# Designing a nanobody against a heavy metal transport/detoxification protein

An isoleucine in a loop near the end of the chain lay at the middle of this binding site, between a helix face and a stretch of strand. The target was a heavy metal transport/detoxification protein from Pedosphaera parvula, possibly just one domain of it, and the binder was a 124-residue nanobody.

Target: MLGTEDDMDKKNIANLSPEERLLETHVIEIDGMTCDSCVNIINDALQAVDGVKEVRVDRPNRRVHVTYDSSKTNIPALHDVLLDHGYRPTIFAEPAR

Starting nanobody: QVQLQESGGGLVQAGGSLRLSCTVSGRVFSNDLIGWFRQAAGKGREFVAAMFWGSDRSYHTDSVKGRFTISKDSAKNTMYLQMNSLKPEDTAVYYCAHARLQGTYLGEEDVLNWGQGTQVTVSS

Co-folded model of the target and the binder:
Amino acid sequence: MLGTEDDMDKKNIANLSPEERLLETHVIEIDGMTCDSCVNIINDALQAVDGVKEVRVDRPNRRVHVTYDSSKTNIPALHDVLLDHGYRPTIFAEPAR
Amino acid sequence: QVQLQESGGGLVQAGGSLRLSCTVSGRVFSNDLIGWFRQAAGKGREFVAAMFWGSDRSYHTDSVKGRFTISKDSAKNTMYLQMNSLKPEDTAVYYCAHARLQGTYLGEEDVLNWGQGTQVTVSS
Repeated sequence: MLGTEDDMDKKNIANLSPEERLLETHVIEIDGMTCDSCVNIINDALQAVDGVKEVRVDRPNRRVHVTYDSSKTNIPALHDVLLDHGYRPTIFAEPAR
Repeated sequence: QVQLQESGGGLVQAGGSLRLSCTVSGRVFSNDLIGWFRQAAGKGREFVAAMFWGSDRSYHTDSVKGRFTISKDSAKNTMYLQMNSLKPEDTAVYYCAHARLQGTYLGEEDVLNWGQGTQVTVSS
């Protein structure tokens, strides 16, 4: 048997409810997160998205951690919500390159 | 497994335009990206542009912003890179890439599948 832990991982996934198996956590770096009120605006905007389960705003690093149900929403939709509120997500390291 | 086939490369004079195509087969999920990297002679592969498959949102590196446009035709499972105002420094092999964003940033290490590459040569 190749790797008992691979079997355990597959069995752990198979034992999760459909909703739990679809939960994903993504970290988004955001331009424009410059104020204390930005934290609340970002948190409330993302929490309002159907399928978002948890939002943790990391203001010092200008990042937000979002846990979401991938059957109800997706990363592009989360990016759209941020853009609509004036916050620009980034997906590539600055080409300091 | 996702397979990618590029076309549209060639030789063009500076200031000219080319459109690259990438036909995508297999299942691509909405959080996955299809996009383009390029590799100039003697250099590493660098990100050019990408789109999430589930969205019309596009992302471009600063050096091509305003000159290159990425788009898709979902009915044909084809991604396009329209390259305008081409410069000699755009000369490279262009690779279509299927990637999954695992961390905060998209990098070469996130690419799950590469196309074969198509040569773009811009002469003065």

Numbering runs sequentially along each chain and follows no antibody scheme. All structures and binding outcomes here were computed, and none was measured.

At the start, the nanobody's CDR1 and CDR2 met the target helix carrying I75, P76, H79 and D80. CDR3 lay along the target loop containing that isoleucine, I91, and reached the strand residues H26 and E29. Each mutant was built on the best design so far, called the reference, and compared with it.

## N31S

N31 in CDR1 hydrogen-bonded to target Y68 and to the backbone of I75, and also rested against I75. With serine there, computed binding was essentially unchanged, so N31 stayed. The shorter side chain made neither hydrogen bond and touched target P76 instead, suggesting that those bonds were worth little or that the new contact compensated.

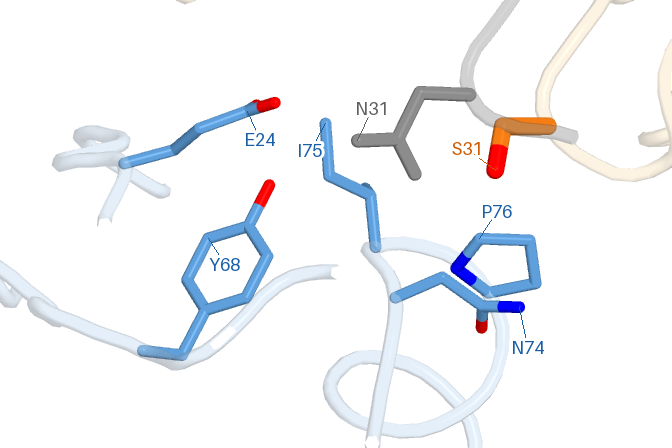
N31S near target Y68, I75 and P76, with the old side chain gray, the new one orange and target residues blue, as in all close-ups. Throughout, dashed lines are the polar contacts of just the one model drawn; the text counts only contacts that most of the models share.

## R57L

R57 in CDR2 lay against target D80 and formed a salt bridge with it. The leucine mutant was predicted to bind more tightly and became the reference. L57 contacted target P76, H79 and D80. Elsewhere, binder S30 reached target N74, T104 gained a backbone hydrogen bond to F92, and L106 settled against I91. An exposed salt bridge competes with water, so covering the helix face with a nonpolar side chain was probably worth more.

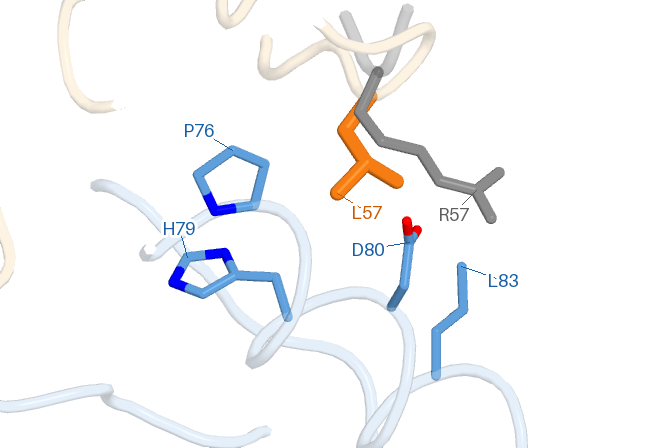
R57L beside target P76, H79, D80 and L83.

## L33F

L33 in CDR1 only grazed target I91. Predicted affinity fell with phenylalanine, and the mutation was dropped. The ring did make fuller contact with I91, but binder S30, L57 and T104 lost their contacts with target N74, D80 and V27, respectively. The extra bulk may have held the rest of the nanobody away from the surface.

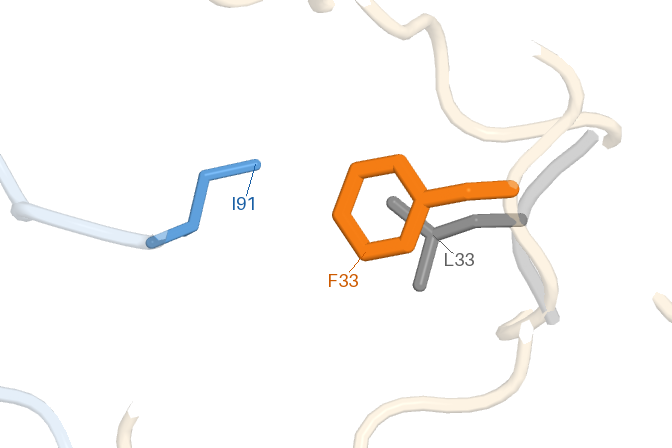
L33F next to target I91.

## F52Y

F52 in CDR2 covered I75, P76 and H79 on the target helix. Tyrosine came out level in the prediction, and F52 was retained. Y52 still touched I75 and P76 but no longer H79, and its hydroxyl found no hydrogen-bond partner on the target, so it apparently had nothing to add.

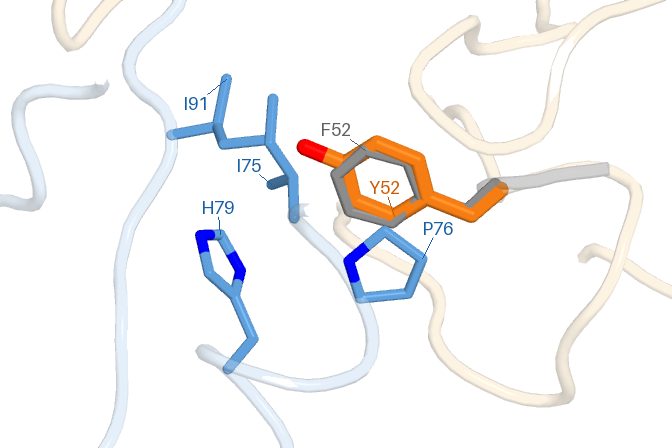
F52Y with target I75, P76, H79 and I91, the old binder laid onto the new pose.

## T104Y

T104 in CDR3 sat against target V27 and E29 while its backbone hydrogen-bonded to that of F92. Tyrosine made no appreciable difference to predicted binding and was not adopted. It preserved those interactions and extended to target R63, touching it and forming a hydrogen bond. The added contacts did not explain the flat result.

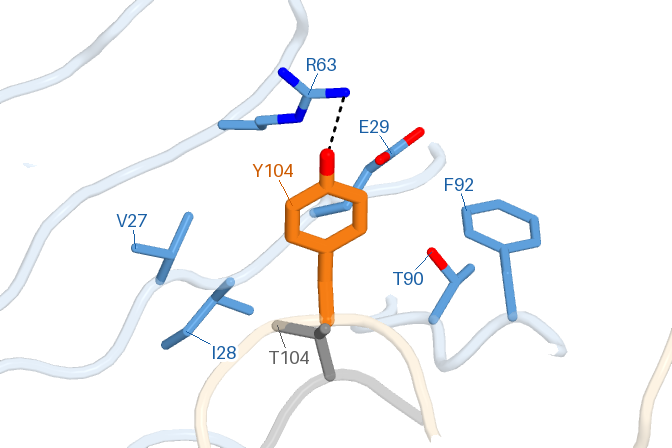
T104Y among target V27, E29, R63 and F92.

## L33E/L106I

This mutant changed two leucines near target I91: L33, which brushed it, and L106 in CDR3, which leaned on it and shared a backbone hydrogen bond with target F92. The result was a large predicted loss, and both leucines stayed. The complex could not be modelled with confidence, leaving no reliable contacts to read. A charge near nonpolar I91 or altered branching at 106 could have been responsible, but the pair did not separate them.

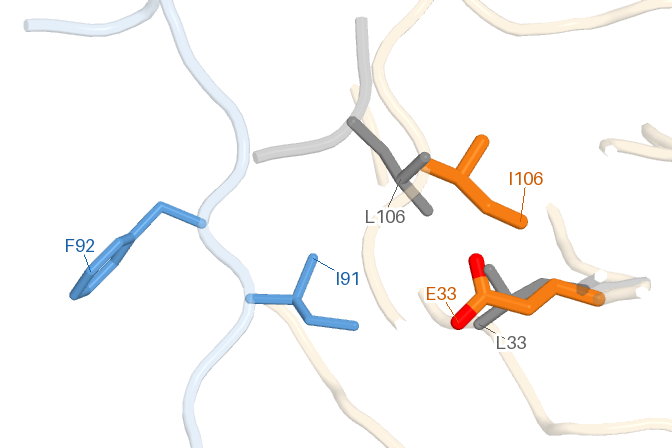
L33E/L106I near target I91 and F92, the mutant laid onto the earlier design's pose.

## L106V

Here L106 was changed alone, again from a side chain resting on target I91 and a backbone bonded to F92. The valine mutant was predicted to bind more weakly and was set aside. V106 lost the side-chain contact, and its backbone bond moved to I91. Binder L33 drew closer to I91, but T104 lost its bond to F92, and S30 and F47 lost target contacts. Valine, shorter and branched next to the backbone, probably supported the pairing of the two loops less well.

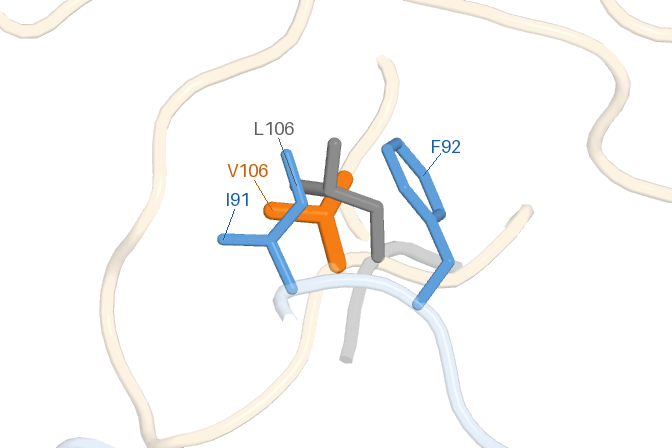
L106V beside target I91 and F92.

## Y59H

Y59 in CDR2 hydrogen-bonded to target H79 and lay against I91. Computed binding went down with histidine, so tyrosine remained. H59 kept the I91 contact but not the hydrogen bond. Binder L57 lost target P76 and D80, and T104 lost its backbone bond, although Y105 gained interactions with target R63 and A93. Histidine was probably too short to span the distance from loop to helix.

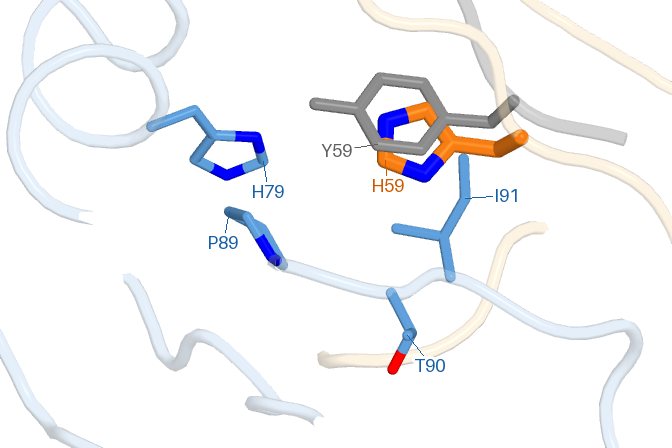
Y59H with target H79, P89, T90 and I91.

## Y105F

In the current reference, Y105 in CDR3 rested on target F92 and E94. Removing its hydroxyl left predicted affinity about where it was, and the reference stood. F105 held both contacts and added target P95. The hydroxyl had no hydrogen bond to the target in this pose, which likely made it dispensable.

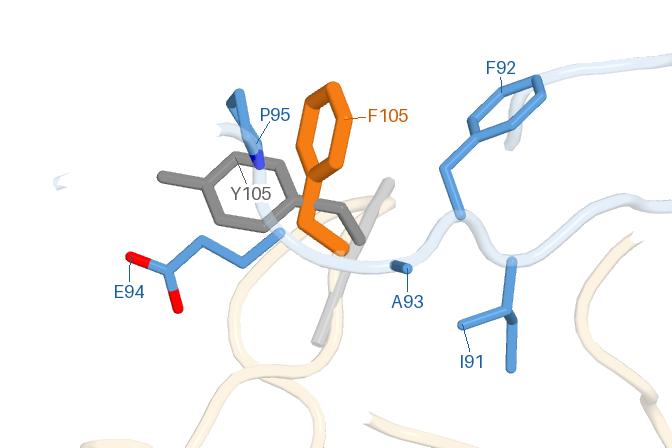
Y105F along target F92, E94 and P95.

## T104V/Y105S

Two CDR3 neighbors changed together: T104, which touched target V27 and E29 and bonded to the F92 backbone, and Y105, which touched F92 and E94. The mutant came out ahead in the prediction, and both mutations were carried forward. V104 retained threonine's interactions and added target R63, while S105 kept tyrosine's contacts and hydrogen-bonded to E94. Either a more hydrophobic side chain beside V27 or the new bond could have helped; this mutant alone could not say which.

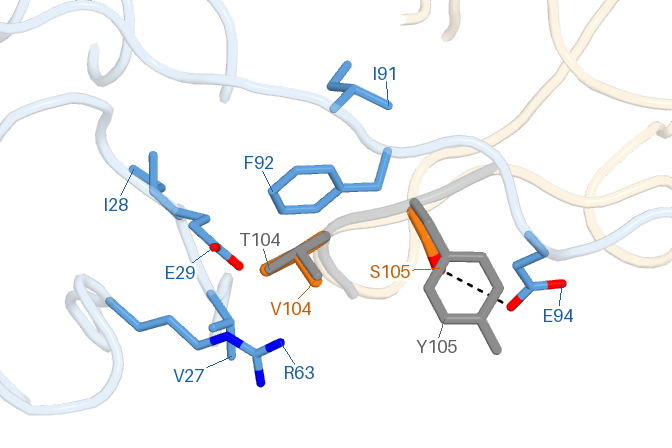
T104V/Y105S with target V27, E29, R63, F92 and E94.

## S58E/V104D

S58 in CDR2 had no stable contact with the target, whereas V104 touched target V27, E29 and R63 and bonded to the F92 backbone. Making both acidic gave a predicted loss, and neither mutation was kept. E58 only skimmed target R88. D104 retained the backbone bond and formed a salt bridge with R63, but gave up valine's packing and sat close to the negative E29. Repulsion and lost nonpolar contact plausibly outweighed the bridge, though E58 may have contributed.

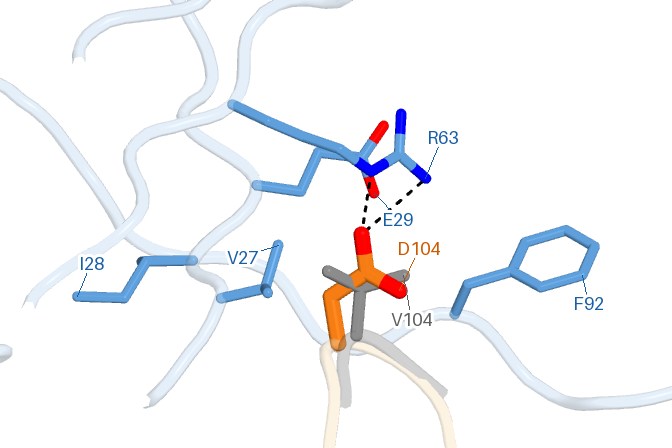
V104D among target V27, E29, R63 and F92.

## F52Y with V104 and S105 present

F52, still covering target I75, P76 and H79, was again replaced by tyrosine. This time the mutant came out behind in the prediction, and F52 stayed. Y52 touched the same residues, yet CDR3 lost the backbone bonds from V104 to target F92 and from L106 to F92 and E94. The hydroxyl may have nudged the nanobody enough to disturb that pairing, a cost not seen in the earlier background.

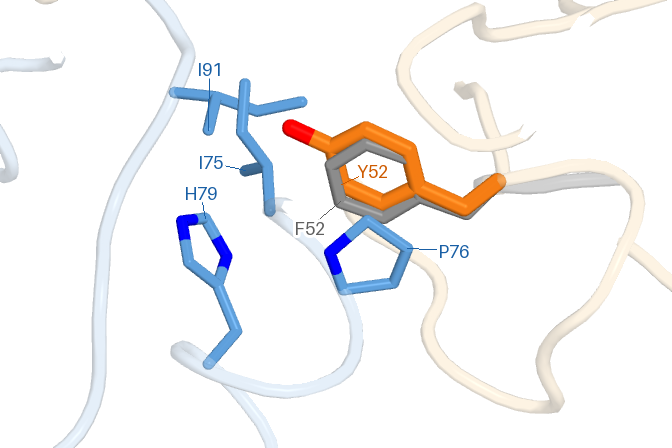
F52Y against target I75, P76, H79 and I91.

## S55G

S55 in CDR2 made only glancing contact with target P76. Predicted affinity rose with glycine, making this the new reference. G55 touched P76 just as lightly, but its neighbors shifted: F52 reached target I91, L57 exchanged D80 for the nonpolar L83, and the S58 backbone hydrogen-bonded to R88. Glycine permits backbone angles that other residues find costly, and it probably let CDR2 settle more closely onto the target.

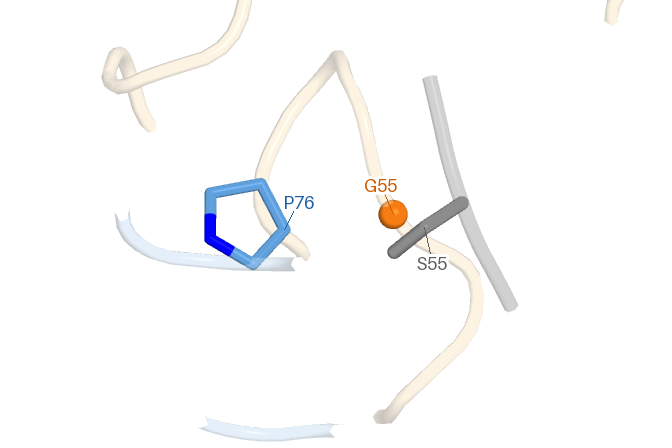
S55G near target P76.

## L33Q/L106I

Both leucines now rested on target I91, and L106 also made backbone bonds to F92 and E94. With glutamine and isoleucine in their places, computed binding went down sharply, and the mutant was discarded. Q33 had no lasting target contact, and I106 kept the backbone bonds but left I91. Binder F47 also lost I91, S58 its bond to R88, and Y59 its packing against H79. Uncovering I91 was the likely cost. Both heavily penalized double mutants combined L106I with a polar residue at 33, so the blame could not be divided.

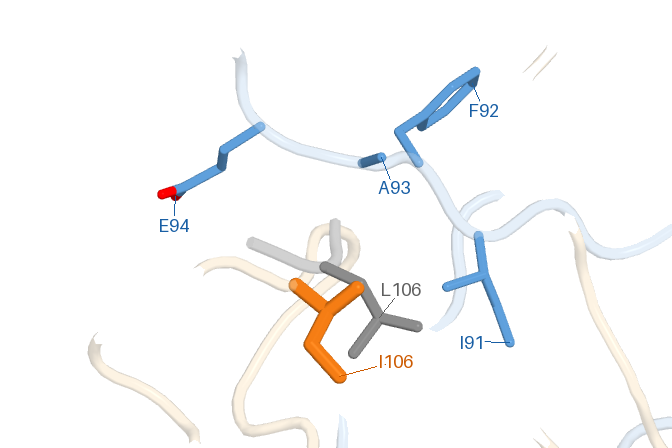
L106I beside target I91, F92, A93 and E94.

## S105Y

S105 touched target F92 and E94 and hydrogen-bonded to the latter. Restoring tyrosine produced neither a clear predicted gain nor a loss, so serine stayed. Y105 gave up the hydrogen bond and added target P95, while binder F47 gained F92 and L106 lost I91. This tolerance suggested that T104V had supplied more of the earlier double mutant's gain, although the background now included G55.

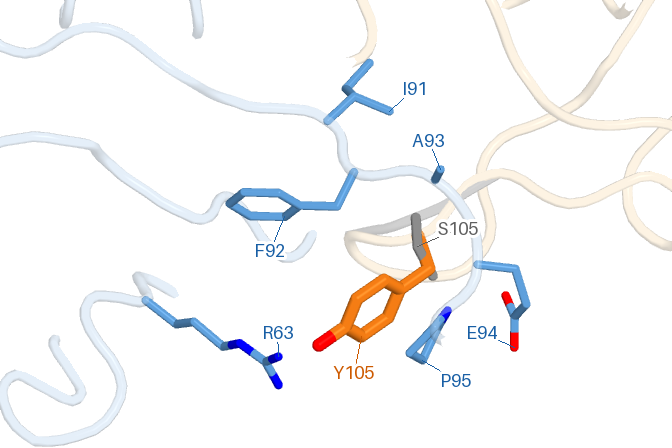
S105Y along target F92, E94 and P95.

## G54K/S58N

In CDR2, G54 lightly touched target P76, and the S58 backbone hydrogen-bonded to target R88. The double mutant was predicted to bind more weakly and was not kept. K54 found no steady partner, while N58 retained the backbone bond and added another to R88. Binder L101 gained target H26, but F52 lost I91. Replacing glycine may have restricted the loop, though neither mutation was tested alone.

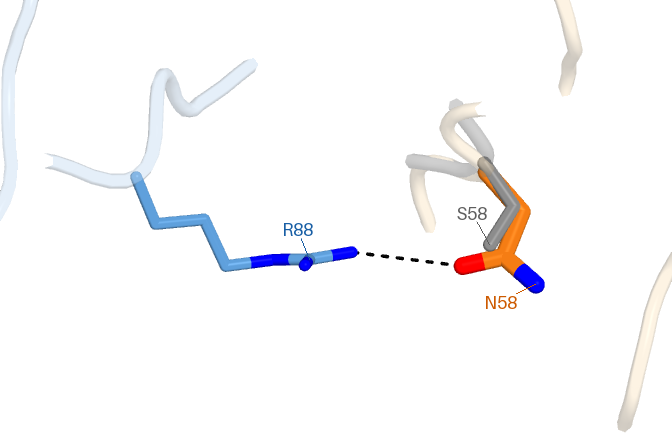
S58N next to target R88.

## Y59N

By now Y59 hydrogen-bonded to target H79 and lay against H79, P89, T90 and I91. Asparagine caused a steep fall in predicted affinity and was rejected. The pose shifted, with N59 touching target F92 and bonding to its backbone. Despite new contacts at the edges, binder F47 and L101 lost I91, and S58 lost R88. As with histidine, a shorter side chain apparently could not tie the target's helix and loop together.

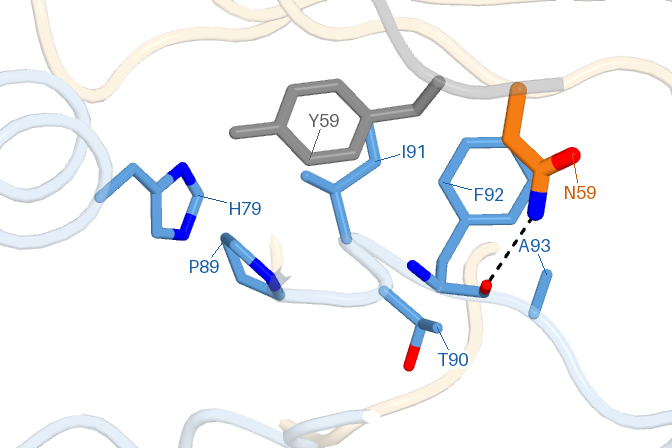
Y59N with target H79, P89, T90, I91 and F92.

## The resulting design

The best design carried S55G/R57L/T104V/Y105S. It was predicted to bind far more tightly than the starting nanobody, and its interface was modelled with confidence.

Final nanobody: QVQLQESGGGLVQAGGSLRLSCTVSGRVFSNDLIGWFRQAAGKGREFVAAMFWGGDLSYHTDSVKGRFTISKDSAKNTMYLQMNSLKPEDTAVYYCAHARLQGVSLGEEDVLNWGQGTQVTVSS

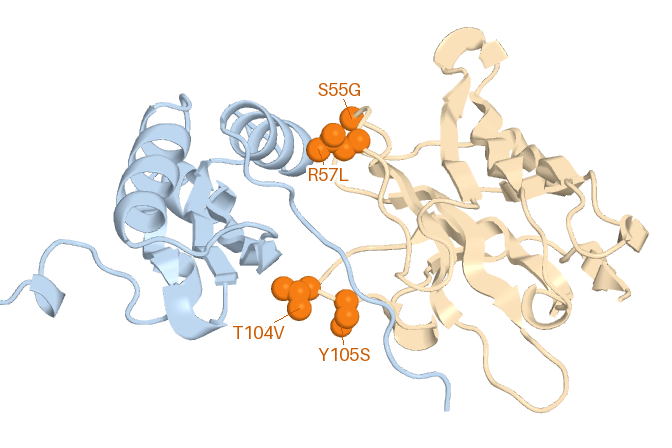
The whole final complex, with the target pale blue, the binder pale orange and side chains that differ from the start as orange spheres.

## What this target wants from a binder

The predictions favored a hydrophobic collar around target I91, formed by binder L33, F47, F52, Y59, L101 and L106, together with backbone pairing from CDR3 to target F92 and E94. Tyrosine was the preferred residue at 59, where it reached both I91 and H79. Against the target helix, the models favored phenylalanine at 52 and leucine at 57, with glycine at 55 apparently easing the fit. Small, nonpolar valine suited 104, beside target V27. Position 105 accepted serine or an aromatic ring, and 31 accepted asparagine or serine.

The predictions argued against extra bulk at 33, shorter side chains at 59, and valine at 106. They also disfavored, in double mutants only, a polar 33 with isoleucine at 106, acids at 58 and 104, and lysine at 54 with asparagine at 58. An added hydrogen bond or salt bridge did not by itself ensure a computed gain; close nonpolar fit with intact backbone pairing was the better guide.